Mutational analysis of a nanobody designed against a DUF3019 domain

A valine lay at the heart of the site studied here, on a strand of a DUF3019 domain-containing protein from Psychrosphaera. Its branched side chain offered a small nonpolar surface, and its backbone offered partners for hydrogen bonds. The starting nanobody (VHH) made use of both.

Target sequence: MQFTFNHAVNRLILGKLSLLLTIFTMSPANAANETLTITPDQCVALTQGQRCYVDATLTWTSPTVGNYCLYSSQQVKPLTCWQLKNSGQFSREFADDKNIIFTLKIENEAAEIATQQLKITWVHQKRGQPRMWWRIF

Starting nanobody: QVQLQESGGGLVQPGGSLRLSCAASGSIPSTYLMGWYRQAPGKQREPVAISVSETQSNYAEPVKGRFTISRDNAQNKVYLQMNSLKPEDTAVYYCWLLDGGLRLLSWGQGTQVTVSS

Predicted starting complex, target first:
Amino acid sequence: MQFTFNHAVNRLILGKLSLLLTIFTMSPANAANETLTITPDQCVALTQGQRCYVDATLTWTSPTVGNYCLYSSQQVKPLTCWQLKNSGQFSREFADDKNIIFTLKIENEAAEIATQQLKITWVHQKRGQPRMWWRIF
Amino acid sequence: QVQLQESGGGLVQPGGSLRLSCAASGSIPSTYLMGWYRQAPGKQREPVAISVSETQSNYAEPVKGRFTISRDNAQNKVYLQMNSLKPEDTAVYYCWLLDGGLRLLSWGQGTQVTVSS
């Protein structure tokens, strides 16, 4: 199961006055939220507790051109940073036995502006016992 | 109901190679998982490899670096290339198919692999 976490949720204003007010509210075109996505968002290991390997791509967007850094829960230093951008991508092989949390931040700021995770799941429980369906097999 | 048929087993000397093949009787959605497990005489079944997609595969620790799973979605096949075979790899190897929710849909009848001098 994947959960998307965003620090700010701004929506385009939609209402009965929206034809005149959406024209009049051209400013709310800047009300889009930052996004961070990962593809795939799941790594399937054979056995619970095993390292799971997956090639994954993180993609981010922002309504604002700026300096952004991408972090993972696996390390202190950022995976990479972008200068004067409002979108970016980062790809590599990830490996872990626990979910990996990814965080987008503005450079030199501590606030997390978008988060995403790579979920580790498995076919087989430890000691050769699978999930429910494998018990008969 | 998809049927799976393994082939490619046999007798090989230590250090040798074999390529197992598993053919499905019908089209396999790309979101389904295909893989291999094995069972040696008197031992519990153990997983060997899984192909999650054409770009994601995972392996059991004893075979990592020696075995490679690959997938041909167009032909509805999965392969297991087994290199640097050891006597402890001796087992019946089974192909299996899971749906995207990791539910077992089908498995084959197995193919014997024997690694012996």

All structures and outcomes described here were predicted by computation, and none was tested experimentally. Residues were numbered sequentially along each chain, without an antibody numbering scheme.

The valine was target V44. In the starting model, binder L33 of CDR1 and V52 of CDR2 lay against it, while Q56 and N58 of CDR2 formed hydrogen bonds to its backbone. Nearby, binder P47 and I50 met target L46, and W96 and L98 of CDR3 met target V123. Other CDR3 and framework residues reached W133, W134 and F137 at the target's C-terminal end. Each variant was made from the best design up to that point, called the reference, and compared with it. All mutations were in the binder.

1. L98W, in CDR3, ranked higher than the starting design. The leucine had rested against target V123. The tryptophan kept that contact and added a hydrogen bond to the backbone of target H124. The nanobody also shifted on the target, bringing binder I50 against V123. An indole ring combines a broad nonpolar face with an NH donor, which plausibly suited a place where a valine adjoins accessible backbone. This variant became the reference.

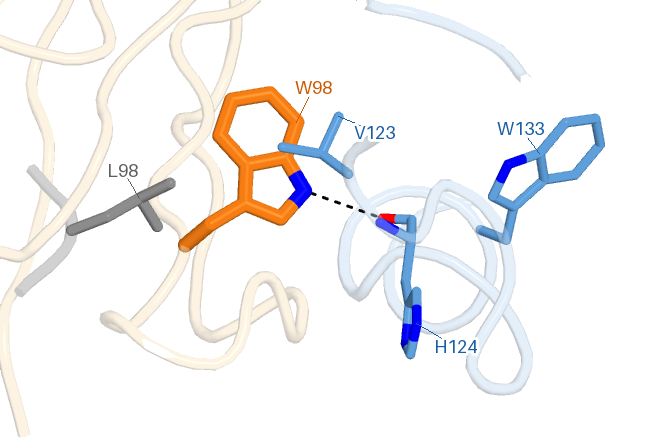
L98W beside target V123, H124 and W133, with the old side chain in gray, the new one in orange and target residues in blue. The close-ups each come from a single predicted structure, whose polar contacts are dashed; the discussion ignores those that don't recur across predictions.

2. The CDR3 pair L104R and L105V was predicted to be severely damaging. In the reference, binder L104 lay against target R127 and L105 only grazed it, whereas the variant could not be placed on the target with confidence. An arginine at 104 would have brought positive charge next to that of R127, so repulsion was one possible cause. Its effect could not be separated from that of the valine, and neither mutation was kept.

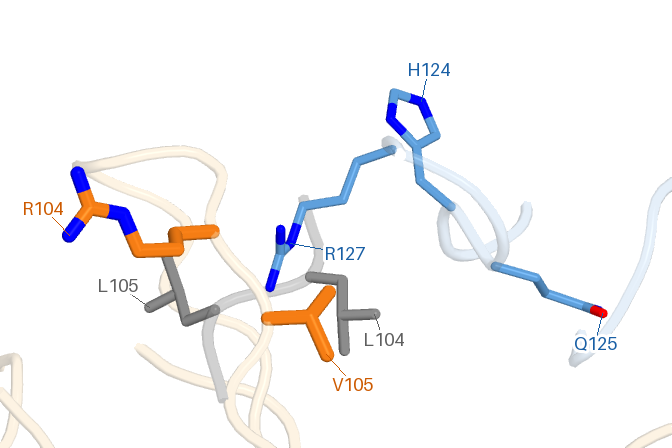
L104R and L105V near target H124, Q125 and R127, with the variant laid onto the earlier design's pose.

3. R103T, also in CDR3, ranked far lower and was discarded. The arginine had made only glancing contact with target H124, yet with threonine there was no reliable model of the complex. So small a contact did not explain so large a loss. A short, β-branched residue may have altered the shape of the loop.

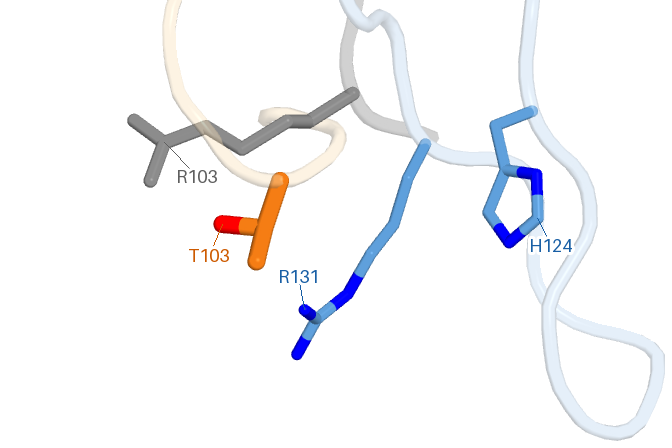
R103T with target H124 and R131.

4. Together, Q56I and Y59S in CDR2 were predicted to diminish binding sharply. Binder Q56 had formed hydrogen bonds to the backbone of target Q42 and V44 while lying against V54, and the backbone of binder Y59 had bonded to target Q50. The variant had no well-defined position on the target. Isoleucine lacks the amide that made the glutamine's bonds, whereas serine could in principle have kept a backbone interaction. This pointed toward position 56 without isolating it. The reference was retained.

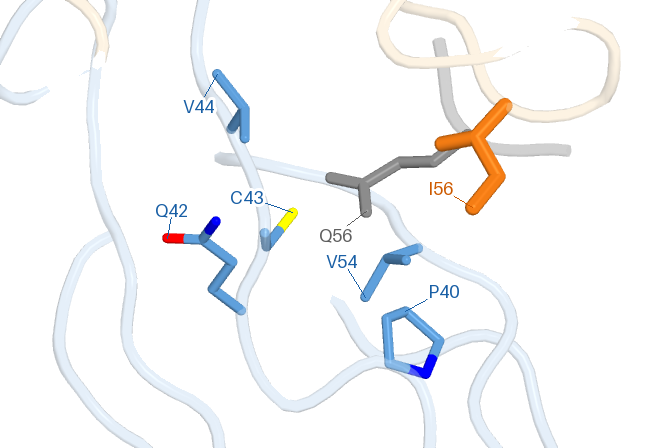
Q56I among target P40, Q42, C43, V44 and V54.

5. A variant carrying Y59E in CDR2 and L102R in CDR3 fell far below the reference in rank. Binder L102 had nestled among target V44, T121 and V123, and its backbone had paired with that of target H124. Neither these contacts nor the bond from binder Y59 to target Q50 could be followed in the variant, whose placement was uncertain. Arginine seemed a poor match for the largely nonpolar surroundings of the leucine, although the glutamate may have contributed too. Both mutations were dropped.

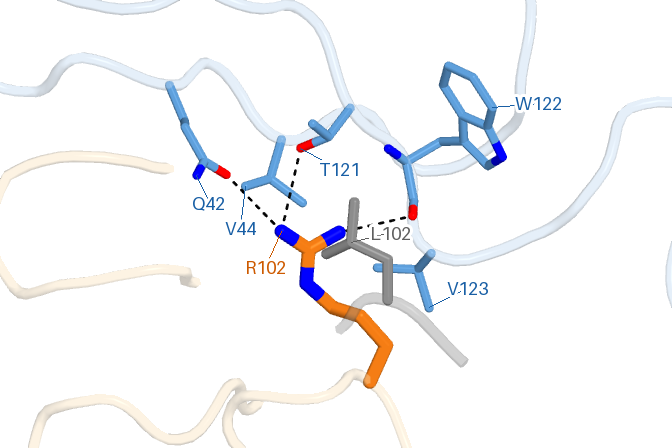
L102R with target Q42, V44, T121, W122 and V123.

6. Y59R in CDR2, combined with L105G in CDR3, was predicted to be highly damaging and was set aside. No dependable binding mode emerged. The original residues had contributed only the backbone bond from binder Y59 to target Q50 and a marginal contact between binder L105 and target R127, which left the result largely unexplained. Losing the aromatic ring or introducing a flexible glycine might have unsettled the nanobody's own structure.

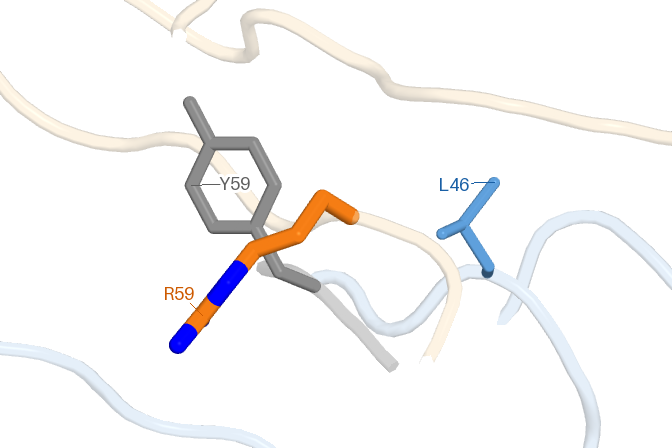
Y59R near target L46.

7. The reversion W98L, made together with G101S in CDR3, ranked lower. The restored leucine touched target V123 and W133 but could not reproduce the tryptophan's hydrogen bond to target H124. The binder moved, so that its L104 met target W133 and its I50 lost contact with target V123. Position 101 had no persistent contact as either glycine or serine. These changes largely undid those of the first variant, suggesting that loss of the tryptophan was the main cause. The reference kept W98.

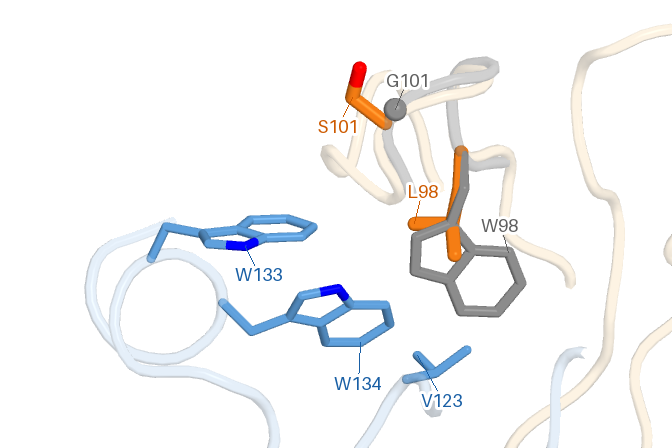
W98L and G101S with target V123, W133 and W134, the old binder laid onto the new pose.

8. V52D in CDR2, again accompanied by G101S, was predicted to be advantageous. Binder V52 had touched target V44, but neither the aspartate nor the serine engaged the target consistently. The new contacts arose elsewhere as the nanobody repositioned. Binder T55 came against target P40 and formed a backbone-to-backbone hydrogen bond with target D55, and the backbone of binder G100 bonded to target Q42. The benefit therefore appeared indirect, perhaps arising from how the loops were seated. Neither mutation was examined alone, and both were carried into the new reference.

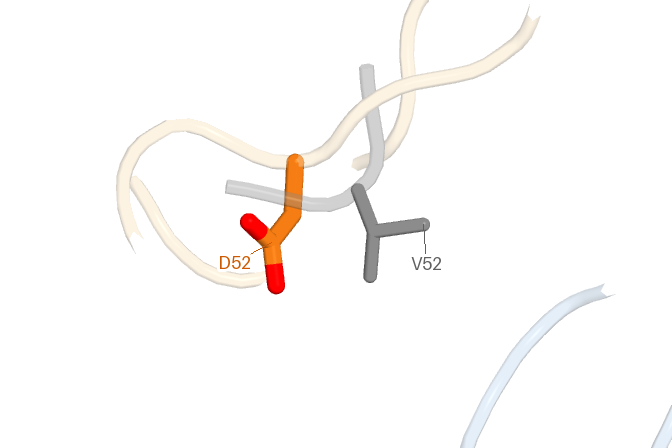
V52D, with the old binder laid onto the new pose and no target residue close enough to be drawn.

9. On its own, Q56R in CDR2 was predicted to diminish binding greatly. The glutamine had bonded to the backbone of target Q42 and V44 and fitted against C43 and V54, while the arginine variant gave no trustworthy arrangement of the two proteins. A glutamine amide can both donate and accept hydrogen bonds, but the longer, charged arginine side chain only donates. With the earlier isoleucine variant, this suggested that the position needed both the reach and the bonding pattern of glutamine. Q56 was retained.

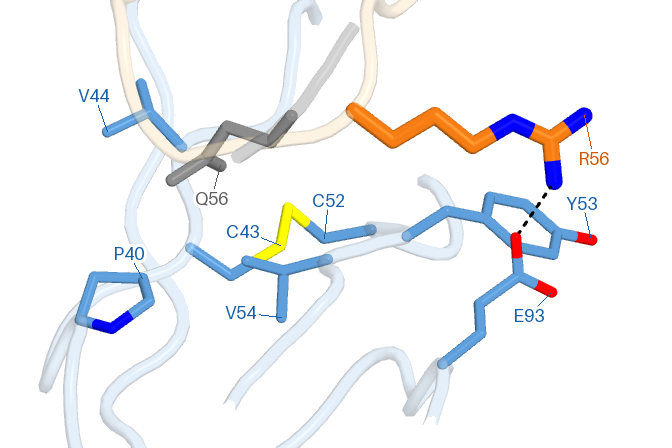
Q56R with target P40, C43, V44, C52, Y53, V54 and E93.

10. L33F, in CDR1, was predicted to boost binding. Both leucine and phenylalanine lay against target V44, so the mutation added no new partner. The larger, flat ring probably covered the valine more fully, which may have been useful now that binder position 52 no longer touched it. This variant replaced the reference.

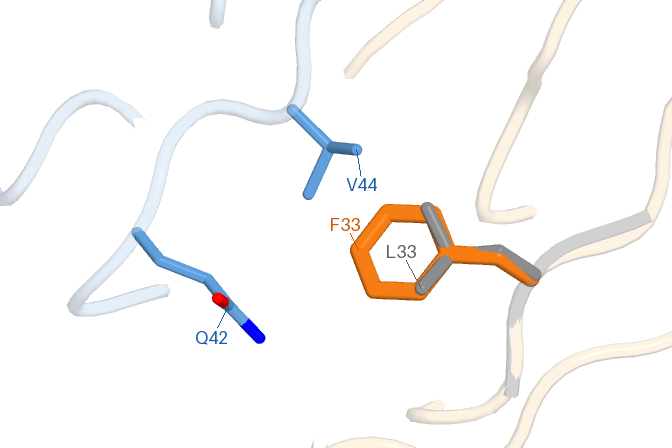
L33F beside target Q42 and V44.

11. N58S, in CDR2, ranked far below the new reference. The asparagine had bridged the backbones of target V44 and Y53 with hydrogen bonds while resting against C52. Serine instead touched target A45 and L46, and bonded to the backbone of L46 and to Q50. These alternative contacts evidently did not compensate, probably because a short hydroxyl side chain could not link the two strands as the amide had. The mutation was rejected.

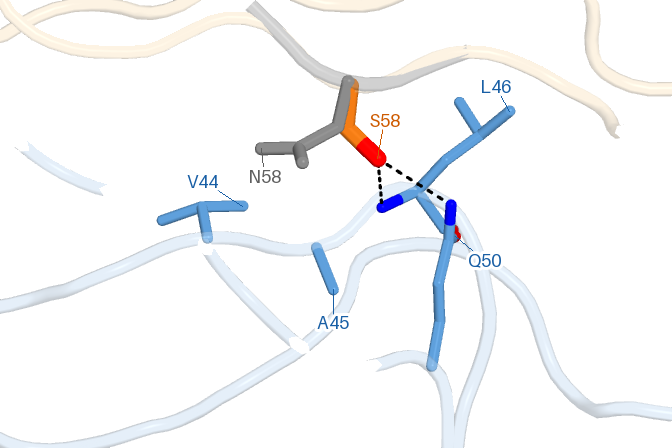
N58S with target V44, A45, L46 and Q50, the old binder laid onto the new pose.

12. At the same position, N58L was predicted to be very damaging, and the model no longer settled on a credible complex. Leucine is close to asparagine in size and shape but cannot form side-chain hydrogen bonds with the backbone of target V44 and Y53. Read alongside the serine result, this implied that neither polarity nor bulk was enough by itself. The asparagine stayed.

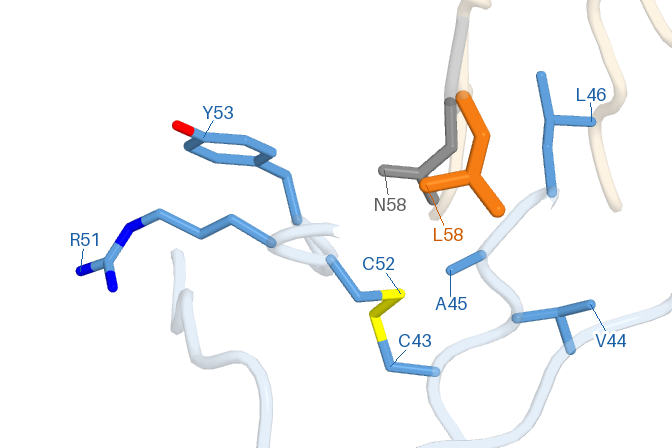
N58L among target C43, V44, A45, C52 and Y53, with the variant laid onto the earlier design's pose.

13. The adjacent CDR2 mutations S57F and N58F also ranked far lower and were not adopted. Binder S57 had only brushed target Y53, while N58 had supplied the bridge between target V44 and Y53. How the variant would sit on the target was unresolved. Removal of the amide could have accounted for the loss, as in the other variants at 58, so little could be concluded about position 57.

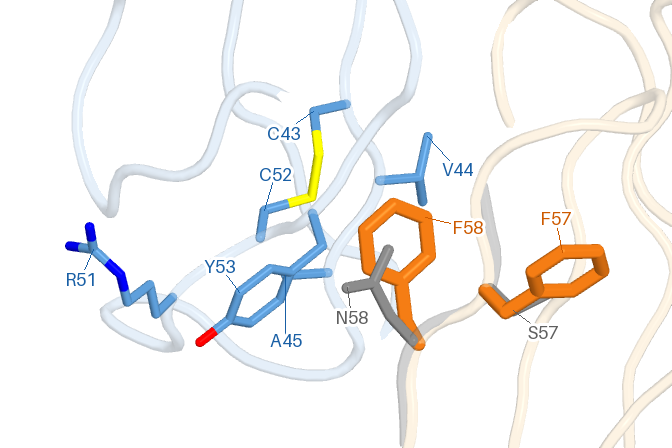
S57F and N58F near target V44, A45, C52 and Y53, with the variant laid onto the earlier design's pose.

14. A large loss of binding was predicted for I50Y, in CDR2. The isoleucine had made nonpolar contact with both target L46 and V123, and the tyrosine variant yielded no convincing docked structure. The longer, rigid ring and its hydroxyl probably could not be accommodated between these aliphatic side chains. Aromatic bulk had helped at binder positions 33 and 98, but the benefit did not extend here, and I50 was kept.

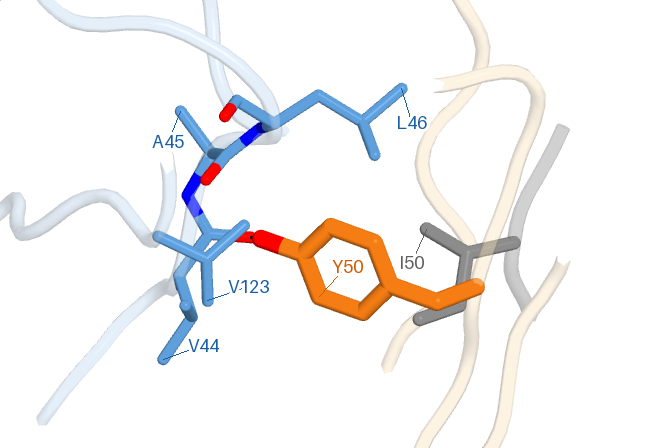
I50Y with target V44, A45, L46 and V123.

15. With F33S in CDR1, the design ranked much lower. The phenylalanine had covered target V44, and with serine the nanobody's position became uncertain. Across the residues examined here, phenylalanine ranked above leucine and serine fared worst, an order consistent with a need for substantial nonpolar surface against the valine. F33 remained in the reference.

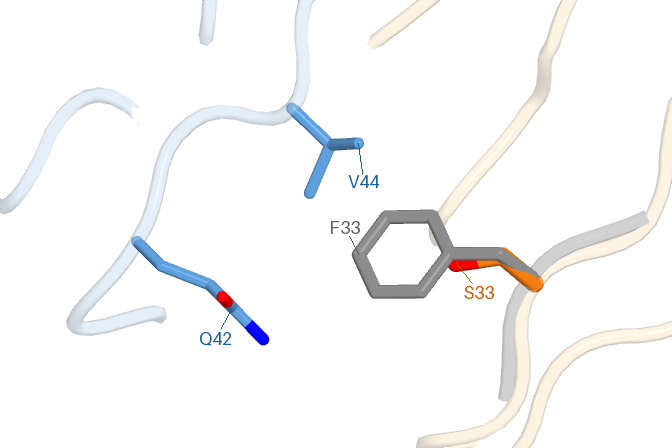
F33S beside target Q42 and V44, with the variant laid onto the earlier design's pose.

16. Q56I, this time paired with Y59L in CDR2, was predicted to be strongly damaging. A complex was still modelled, in which the isoleucine touched target V44 but the glutamine's hydrogen bonds to the backbone of target Q42 and V44 were gone. The leucine at 59 only skimmed target L46, and the bonds from binder position 59 to target Q50 and from binder G100 to target Q42 were lost. Nonpolar contact seemed a poor substitute for this polar network, although the two mutations could not be assessed separately. Neither was carried forward.

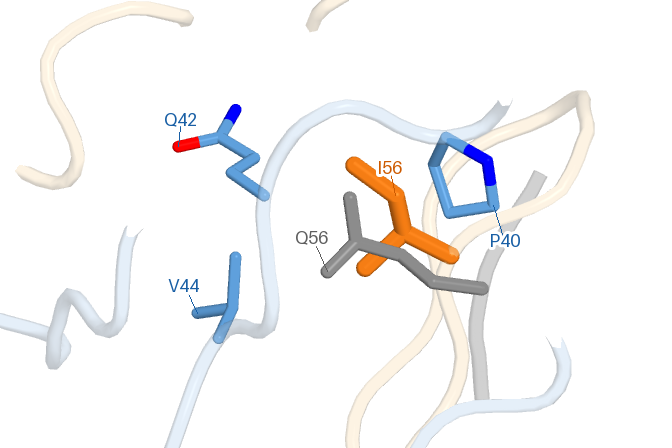
Q56I with target P40, Q42 and V44, the old binder laid onto the new pose.

17. G100S, in CDR3, was predicted to be tolerated, ranking about level with the reference. Glycine and serine made the same hydrogen bond to target Q42 through their backbone. A small side chain could apparently be added without disturbing that bond, but it brought no further contact, and the reference was left unchanged.

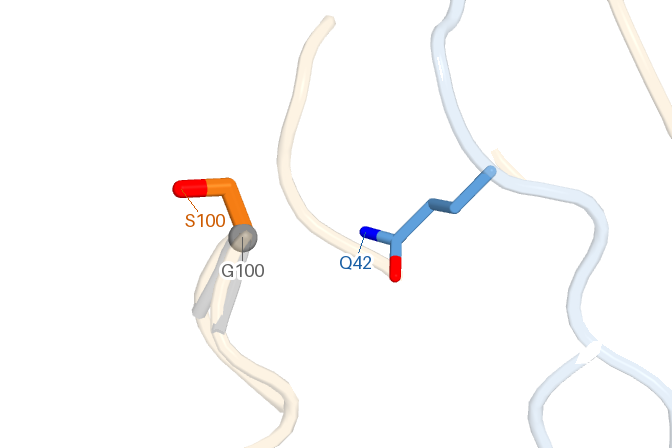
G100S beside target Q42.

The best design overall was variant 10, which carried L33F, V52D, L98W and G101S. It ranked far higher than the starting nanobody, and its interface was predicted with confidence.

Final nanobody: QVQLQESGGGLVQPGGSLRLSCAASGSIPSTYFMGWYRQAPGKQREPVAISDSETQSNYAEPVKGRFTISRDNAQNKVYLQMNSLKPEDTAVYYCWLWDGSLRLLSWGQGTQVTVSS

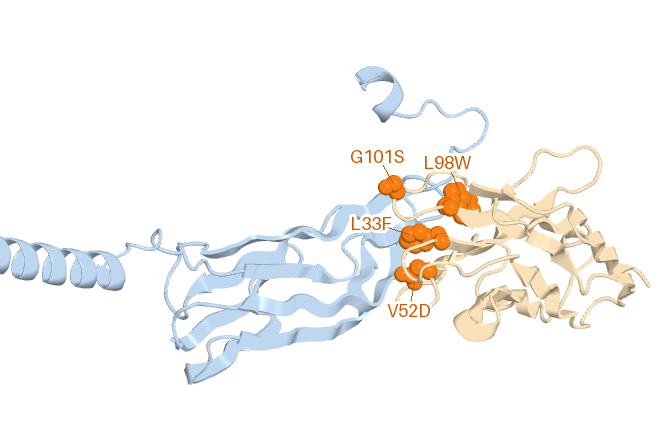
The whole final complex, with the target in pale blue, the binder in pale orange and the side chains that differ from the start as orange spheres.

In the final model, the early contacts with target W133, W134 and F137 were absent. Binder W98 still lay against target V123, but the hydrogen bond to target H124 now came from framework residue Y37. Framework P47 remained against target L46 and H124.

Taken together, the predictions favored a binder that covered the target's nonpolar side chains while bonding to the backbone of its strands. The polar anchors were binder Q56, bonded to target Q42 and V44, and binder N58, linking target V44 and Y53. Every variant that replaced either amide ranked far lower. The preferred nonpolar residues were phenylalanine at 33 against target V44, tryptophan at 98 against V123, and isoleucine at 50 between L46 and V123. Binder L102, among target V44, T121 and V123, also appeared worth keeping, though it was only ever changed as part of a pair. Backbone bonds from binder positions 55, 59 and 100 completed the interface, with glycine or serine acceptable at 100. The D52 and S101 pair was favored despite having no lasting contact of its own.

The predictions argued against a small polar residue at binder position 33, a bulky ring at 50, and nonpolar, shorter or charged replacements for the amides at 56 and 58. They also advised caution at binder Y59 and R103 to L105, where every variant ranked far lower despite modest direct contacts, although only R103 was mutated alone.